The target is the regulator of nucleoside diphosphate kinase from Gimesia.

Target sequence: MNFKQKQIVITRNDYYKLSRLLNSEYTQAIGNKPYLTGLRSELEAAVIVDPEEISPDVVTMNSKVTLVDLDINEDETYVLVYPDQANIASGRLSILTPIGTAILGCKTGDVVSGNASRMQIKEIVFQPERARVPS

Starting minibinder: SVFSRLPLEQLAKALEELEAIHERFKGKKRFPPRAEDIAQSVAGAAGLSPEDTRELERLVESSREGFERAIEEAREELRRKRAAQ

Predicted structure:
């Protein structure tokens, strides 16, 4: 199985929390999944910025994102969350999944492959970093 | 099965989440959701250990039959545990 490797931009807080998560007993018990290996590699190469510096079109943790499955032209909207908040029936998608790892750090318009599907990031409906910036 | 090891309260929460996922996604072209997504969602809702989460992931499979079988197994086990109270 192949995974995508690209250099992502990530906020300092997300970097530290994801690093802690990936080193946790919880994640180690999941085992050596290719998509987790990919996330680890992305974090090692990531450009770490403060929240004010991240582009509003980048998927961050707790961003609400609409994805289009390009093979069947079907949309799904998710909030990208840490595992303890996962509830896919309510649209909360865990970072520790093939789709979750594939979309972190991606931009609007990007096409990603996760678990045999081509998905496009159609829209970032909500990005926490943008919401905290007063106009 | 993983359900037989769960305390009654965890099992009830796990079943509730499985049923919510089924209802939310049953009309989608790509149904069921991926086994990883289902297992992580149930783990979050019911507070499952990582080991139970992995076992649930294997049980569900990314197929309609596997997912629906998991729901029926959870229902059956919940009935059994309630009857034993």
């Amino acid at each position: 199985m192949n995974f995508k490797q690209k250099q992502i931009v990530i906020t300092r807080n997300d970097y530290y929390k994801l690093s802690r998560l990936l080193n946790s007993e919880y994640t180690q018990a999941i085992g050596n999944k290719p998509y987790l290996t990919g996330l680890r590699s992305e974090l090692e190469a990531a450009v770490i910025v403060d929240p004010e510096e991240i582009s509003p079109d980048v998927v961050t943790m707790n961003s609400k994102v609409t994805l289009v499955d390009l093979d069947i032209n079907e949309d799904e909207t998710y909030v990208l969350v840490y595992p303890d908040q996962a509830n896919i029936a309510s649209g909360r998608l865990s970072i520790l999944t093939p789709i979750g790892t594939a979309i972190l750090g991606c931009k609007t318009g990007d096409v990603v492959s996760g678990n045999a599907s081509r998905m496009q990031i159609k829209e970032i409906v909500f990005q926490p970093e943008r919401a905290r910036v007063p106009s | 099965s993983v359900f037989s090891r769960l305390p009654l309260e965890q099992l009830a929460k796990a079943l509730e989440e499985l049923e919510a996922i089924h209802e939310r996604f049953k009309g989608k072209k790509r149904f069921p959701p991926r086994a990883e997504d289902i297992a992580q969602s149930v783990a979050g809702a019911a507070g499952l250990s990582p080991e139970d989460t992995r076992e649930l992931e294997r049980l569900v499979e990314s197929s309609r039959e596997g997912f629906e079988r998991a729901i029926e197994e959870a229902r059956e086990e919940l009935r059994r545990k309630r009857a034993a109270q």

Every structure and binding effect described here is predicted by computation, not measured.

The first variant is A20V, at a helix 1 alanine of the binder that only grazes target A89. It underperforms the starting design in silico. Valine still only grazes A89, and binder Q40 stops packing against target T97, so the added bulk appears to buy nothing.

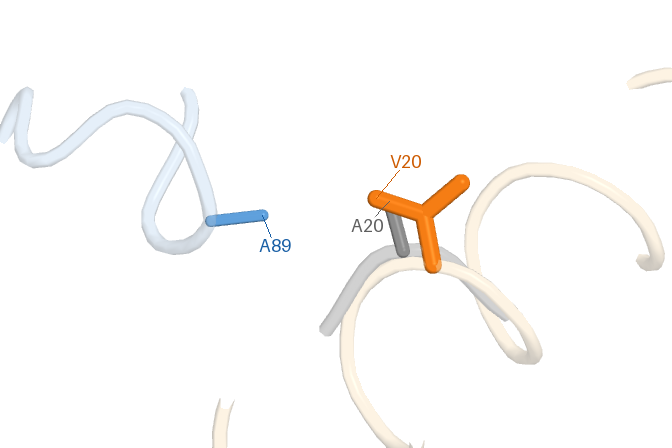
A20V beside target A89, with the old side chain in gray, the new one in orange and target residues in blue. The close-ups each come from a single predicted structure, whose polar contacts are dashed; a bond that most other predictions lack is treated as absent in the text.

R24E+F25R+R30Y+P50W changes several regions together. Binder R24 and R30 form salt bridges with target E76 and D69, F25 rests on target I88, and P50 lies against target Y26 and A29. The variant is predicted to bind far worse. It cannot be placed reliably on the target, so its contacts are unknown. Removing positive charges from an acidic surface is a plausible cause, but no single mutation can be blamed.

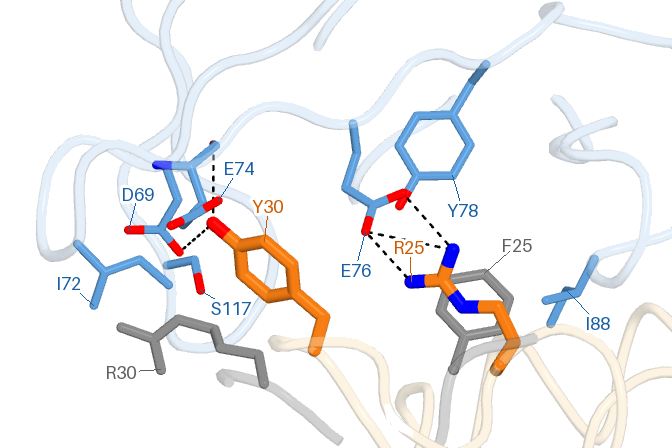
R30Y and F25R with target D69, I72, E76 and I88 among the surrounding residues.

In E17S+R24W+R34V+E36V, the original binder residues hydrogen-bond to target N87, pair with E76, bond to the N115 backbone and touch P98, respectively. The combination is predicted to be harmful. Serine makes no lasting contact, tryptophan keeps only the packing on target A89, and the valines lie against target N115, T97 and P98. Binder R30 gains a salt bridge to target E76 as K28 loses its own. Nonpolar contact probably fails to repay the lost polar bonds.

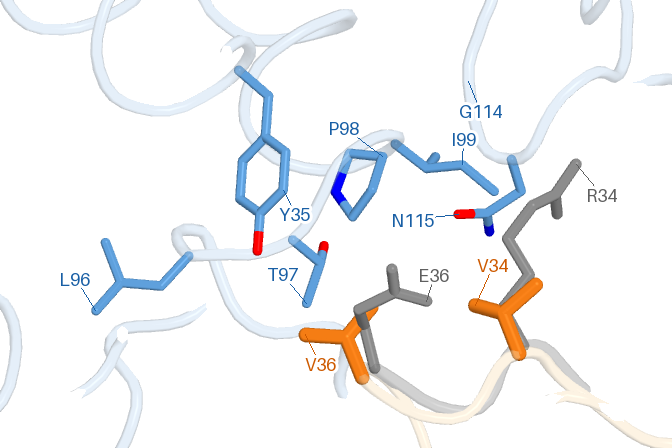
E36V and R34V with target residues including T97, P98 and N115.

A45E lengthens a helix 2 alanine that lightly brushes target A86. This variant outperforms the starting design in silico by a wide margin and becomes the current lead. The glutamate hydrogen-bonds to target N87. The gain likely comes from a carboxylate reaching a polar partner to which a methyl group can offer no bond.

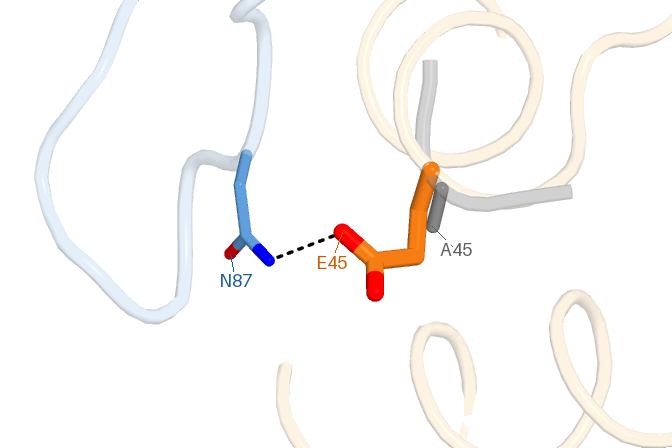
A45E and target N87.

With A45E retained, P33L replaces a binder loop proline that sits against target I88. Predicted binding is worse. Leucine keeps that contact, and its backbone bonds to target N115. Binder R24 and K28 gain bonds to the target backbone, but K29 lets go of target I72 and Q40 stops packing on target S94. Releasing the proline's constraint may rearrange the loop at a net cost.

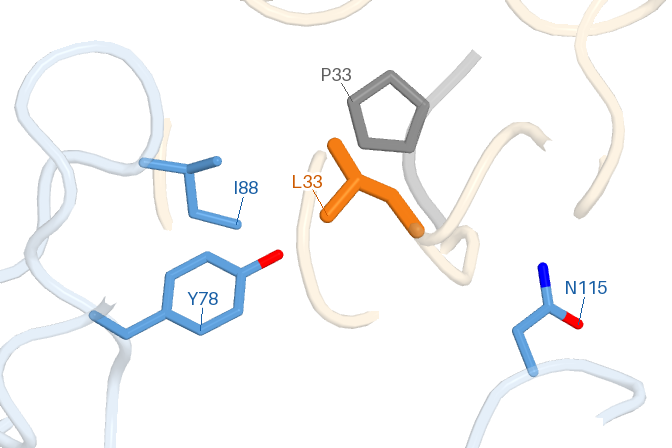
P33L with target Y78, I88 and N115.

R24V replaces a helix 1 arginine that, in the current lead, pairs with target E76, bonds to the backbone of I88 and A89, and leans on A89. The mutation is predicted to be very harmful. Only the A89 packing survives, and binder K28 no longer packs against target E74. Arginine's reach, charge and hydrogen-bond donors seem to matter here, and valine supplies none of them.

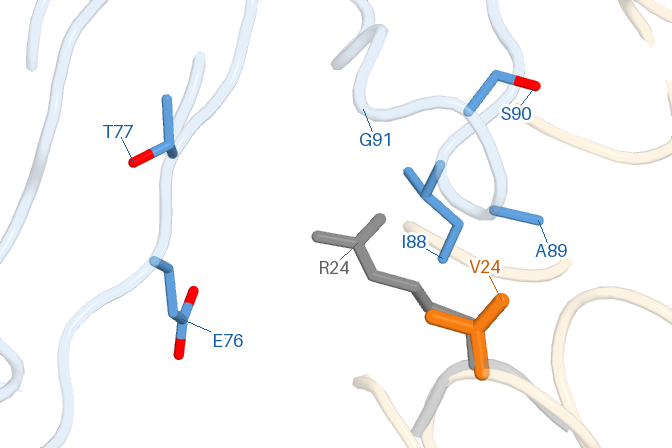
R24V with target residues including E76, I88 and A89.

K29W alters a loop lysine that lies against target I72 and E74, bonding to the backbone of I72 and, through its own backbone, to E74. In silico, the variant falls far short of the current lead. Tryptophan finds no stable partner. Binder F31 comes to rest on target D69 and E76, while R30 loses its salt bridge to D69. The bulky ring probably disturbs the loop's fit along this acidic stretch.

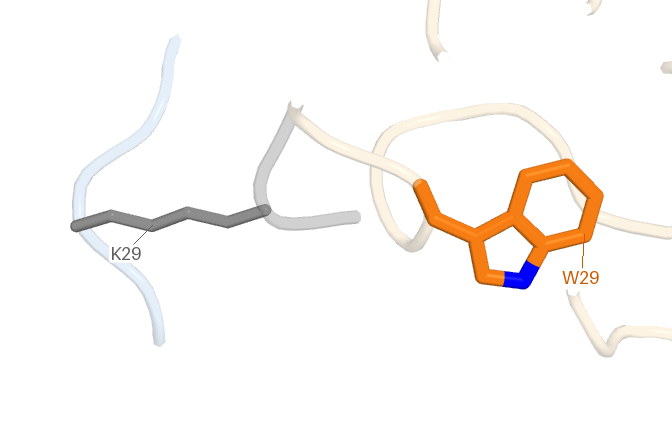
K29W, with the old binder laid onto the new pose and no target residue near enough to draw.

R34K exchanges one positive side chain for another at a loop position touching target N115. It underperforms in silico. Lysine touches N115 as well, so the contacts leave the difference unexplained.

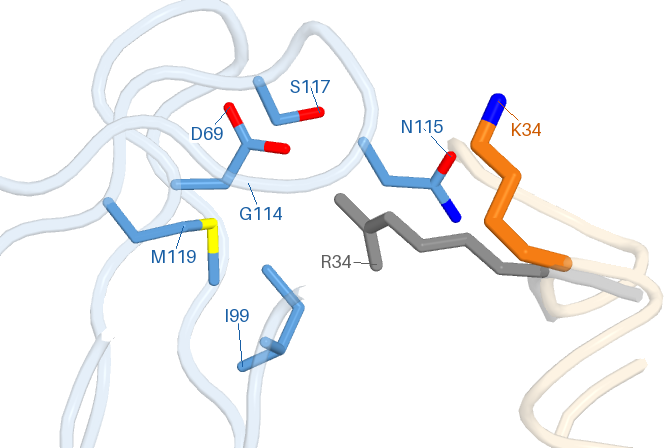
R34K with target residues including D69, N115 and S117.

E36L puts a hydrophobic residue in place of the helix 2 glutamate that rests on target P98. The variant is predicted to bind much worse. Leucine spreads over target Y35, T97 and P98, but binder E57 loses its salt bridge to target K33, and Q40 trades packing on target T97 for a bond to the L96 backbone. The broader local contact may come at the price of shifting the helices.

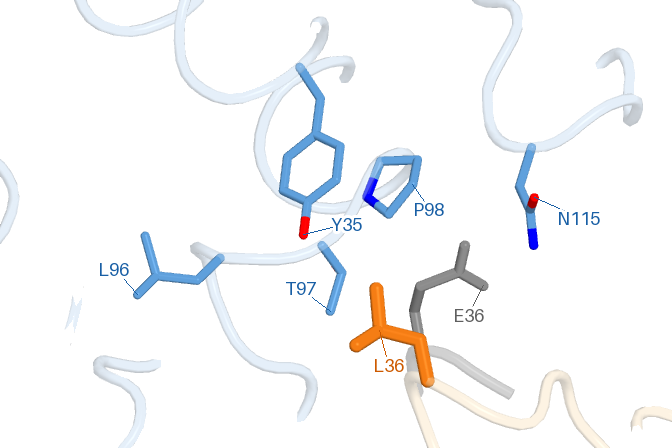
E36L with target Y35, L96, T97, P98 and N115.

In helix 3, T53M extends a threonine that only skims target Y26. The prediction is that this is harmful. Methionine settles against target Y26 and I30, while binder Q40 moves from target T97 to L96. That displacement could offset the new packing, though the contacts give no clear cause.

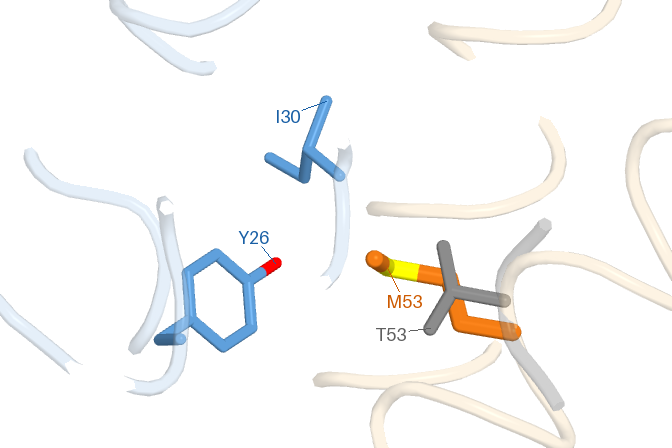
T53M with target Y26 and I30.

A43L enlarges a helix 2 alanine that is also in marginal contact with target Y26. It underperforms the current lead heavily in silico. Leucine packs against Y26 and binder E45 gains a salt bridge to target R92, yet binder P33 comes away from target I88. A larger residue here may tilt the binder out of its seat.

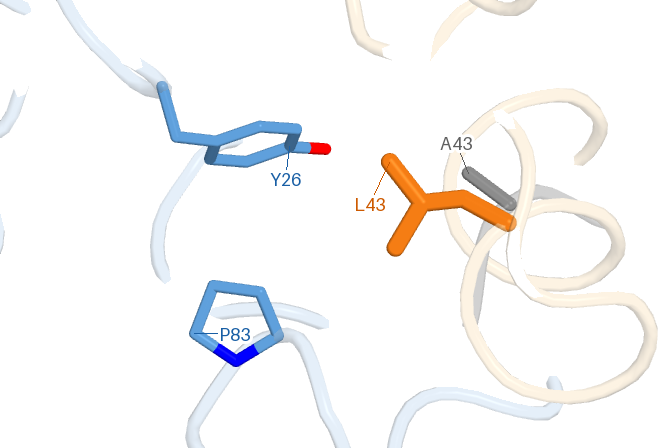
A43L with target Y26 and P83.

G44Y adds an aromatic ring to the neighboring glycine, which just reaches target P83, D84 and A86. Binding is predicted to be far worse. Tyrosine lies against D84, while binder Q40 loses its packing on target S94 and T97, and K29 its bond to target I72. The ring is probably too large for this close approach.

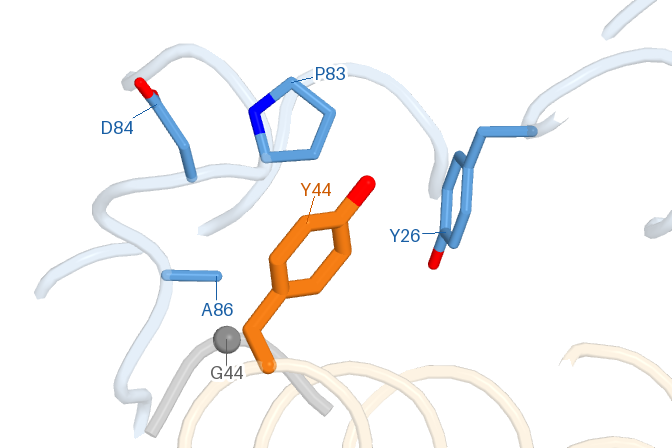
G44Y with target Y26, P83, D84 and A86.

P33L+R34G+D37E+G44N changes the loop and helix 2 together. Beforehand, binder P33 touches target I88 and R34 touches target N115. Binder D37 has only glancing contact with target I88, L93 and T97, as does G44 with target P83, D84 and A86. The variant outperforms the current lead in silico and takes its place.

Leucine now nestles among target Y78, I88 and L93, while glycine hardly meets N115. The longer glutamate lies along target L93, T97 and I99 and bonds to the I99 backbone. Asparagine bonds to the backbone of target D84 and A86, which tyrosine did not do. Since P33L alone is predicted to be harmful, its fit apparently depends on its companions, perhaps on the flexibility of the adjacent glycine. The gain cannot be assigned to any one mutation.

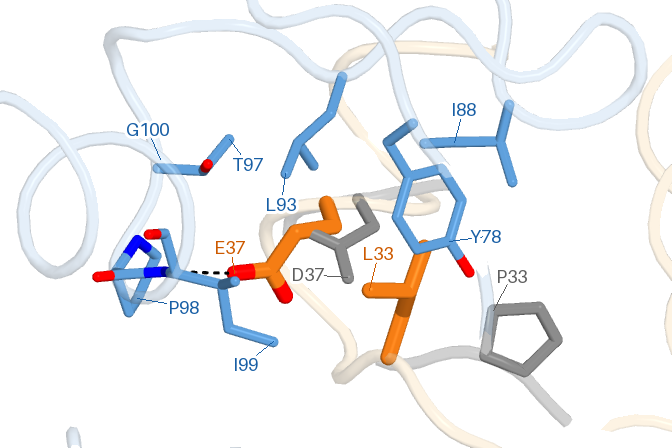
D37E and P33L with target residues including Y78, I88, L93, T97 and I99.

E37R reverses the charge of the new glutamate, which contacts target L93, T97 and I99. It is predicted to be strongly harmful. Arginine keeps the packing and reaches target E76, Y78 and I88, but gives up the I99 backbone bond. As it forms a salt bridge with E76, binder R24 loses its own, suggesting that the arginines compete for the same carboxylate.

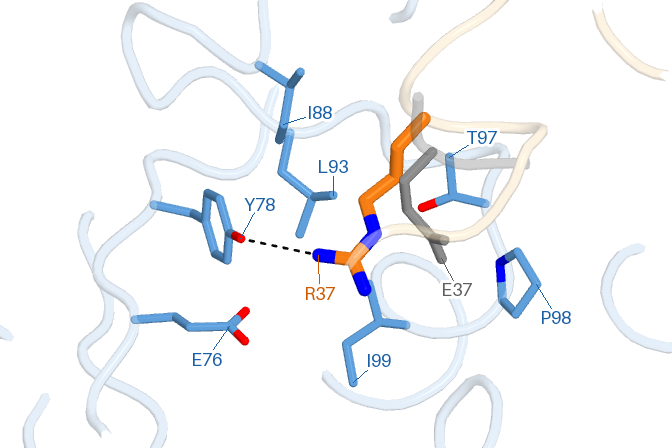
E37R with target residues including E76, Y78, L93 and I99.

A46G trims a helix 2 alanine that has no persistent target contact. The mutation is predicted to be harmless but no help, and the current lead stays. Glycine likewise makes no lasting contact. Binder E17 gains bonds to the target backbone, while F25 leaves target E76 and S62 loses its bond to target N115. The methyl group seems to matter little to the interface.

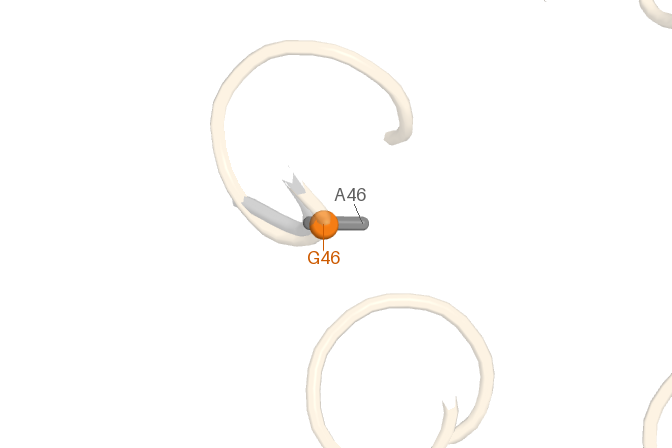
A46G, with no target residue close enough to be shown.

S62G removes the side chain of a loop serine that hydrogen-bonds to target N115. Predicted binding is about the same, and the mutation is not kept. Glycine bonds to N115 through its backbone, which may be why the hydroxyl is dispensable.

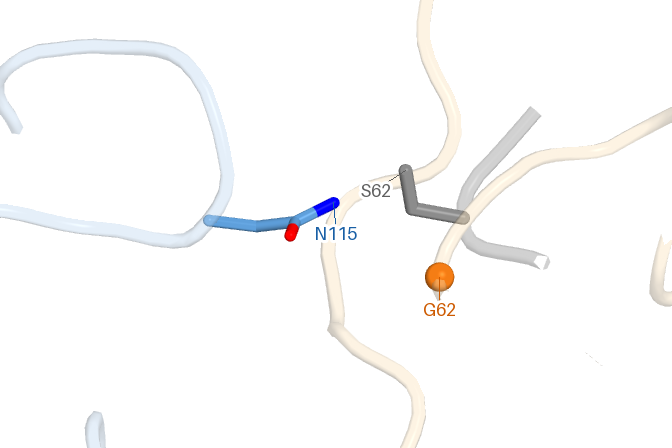
S62G and target N115.

The best design is P33L+R34G+D37E+G44N+A45E, which is predicted to bind far better than the starting minibinder and has a confidently modelled interface.

Final sequence: SVFSRLPLEQLAKALEELEAIHERFKGKKRFPLGAEEIAQSVANEAGLSPEDTRELERLVESSREGFERAIEEAREELRRKRAAQ

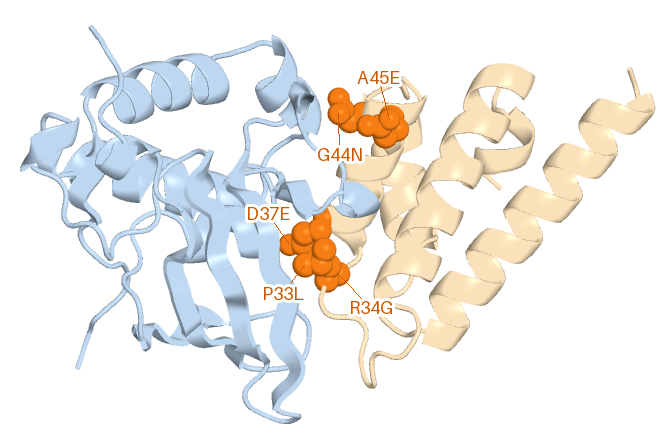
The whole final complex, with the target in pale blue, the binder in pale orange and side chains that differ from the start as orange spheres.

Against this target, the predictions favor long, positive side chains at binder positions 24, 28, 29 and 30, facing the acidic stretch from target D69 to E76. Beside them, hydrophobic I21, F25 and L33 of the binder cover target I88, with leucine favored only in the combination that includes G34, E37 and N44. Along helix 2 they favor polar residues that can reach a hydrogen-bond partner: E37 for the target's I99 backbone, Q40 for its S94 and L96, S41 for its I88 backbone, and N44 for its D84 and A86 backbone. Binder E45, bonding to target N87, is the only mutation predicted to help on its own.

The predictions disfavor stripping the basic residues at binder positions 24 and 29, placing a competing arginine at 37, and adding hydrophobic bulk at 20, 36, 43, 44 or 53. They favor adding well-placed hydrogen bonds while keeping the existing salt bridges intact.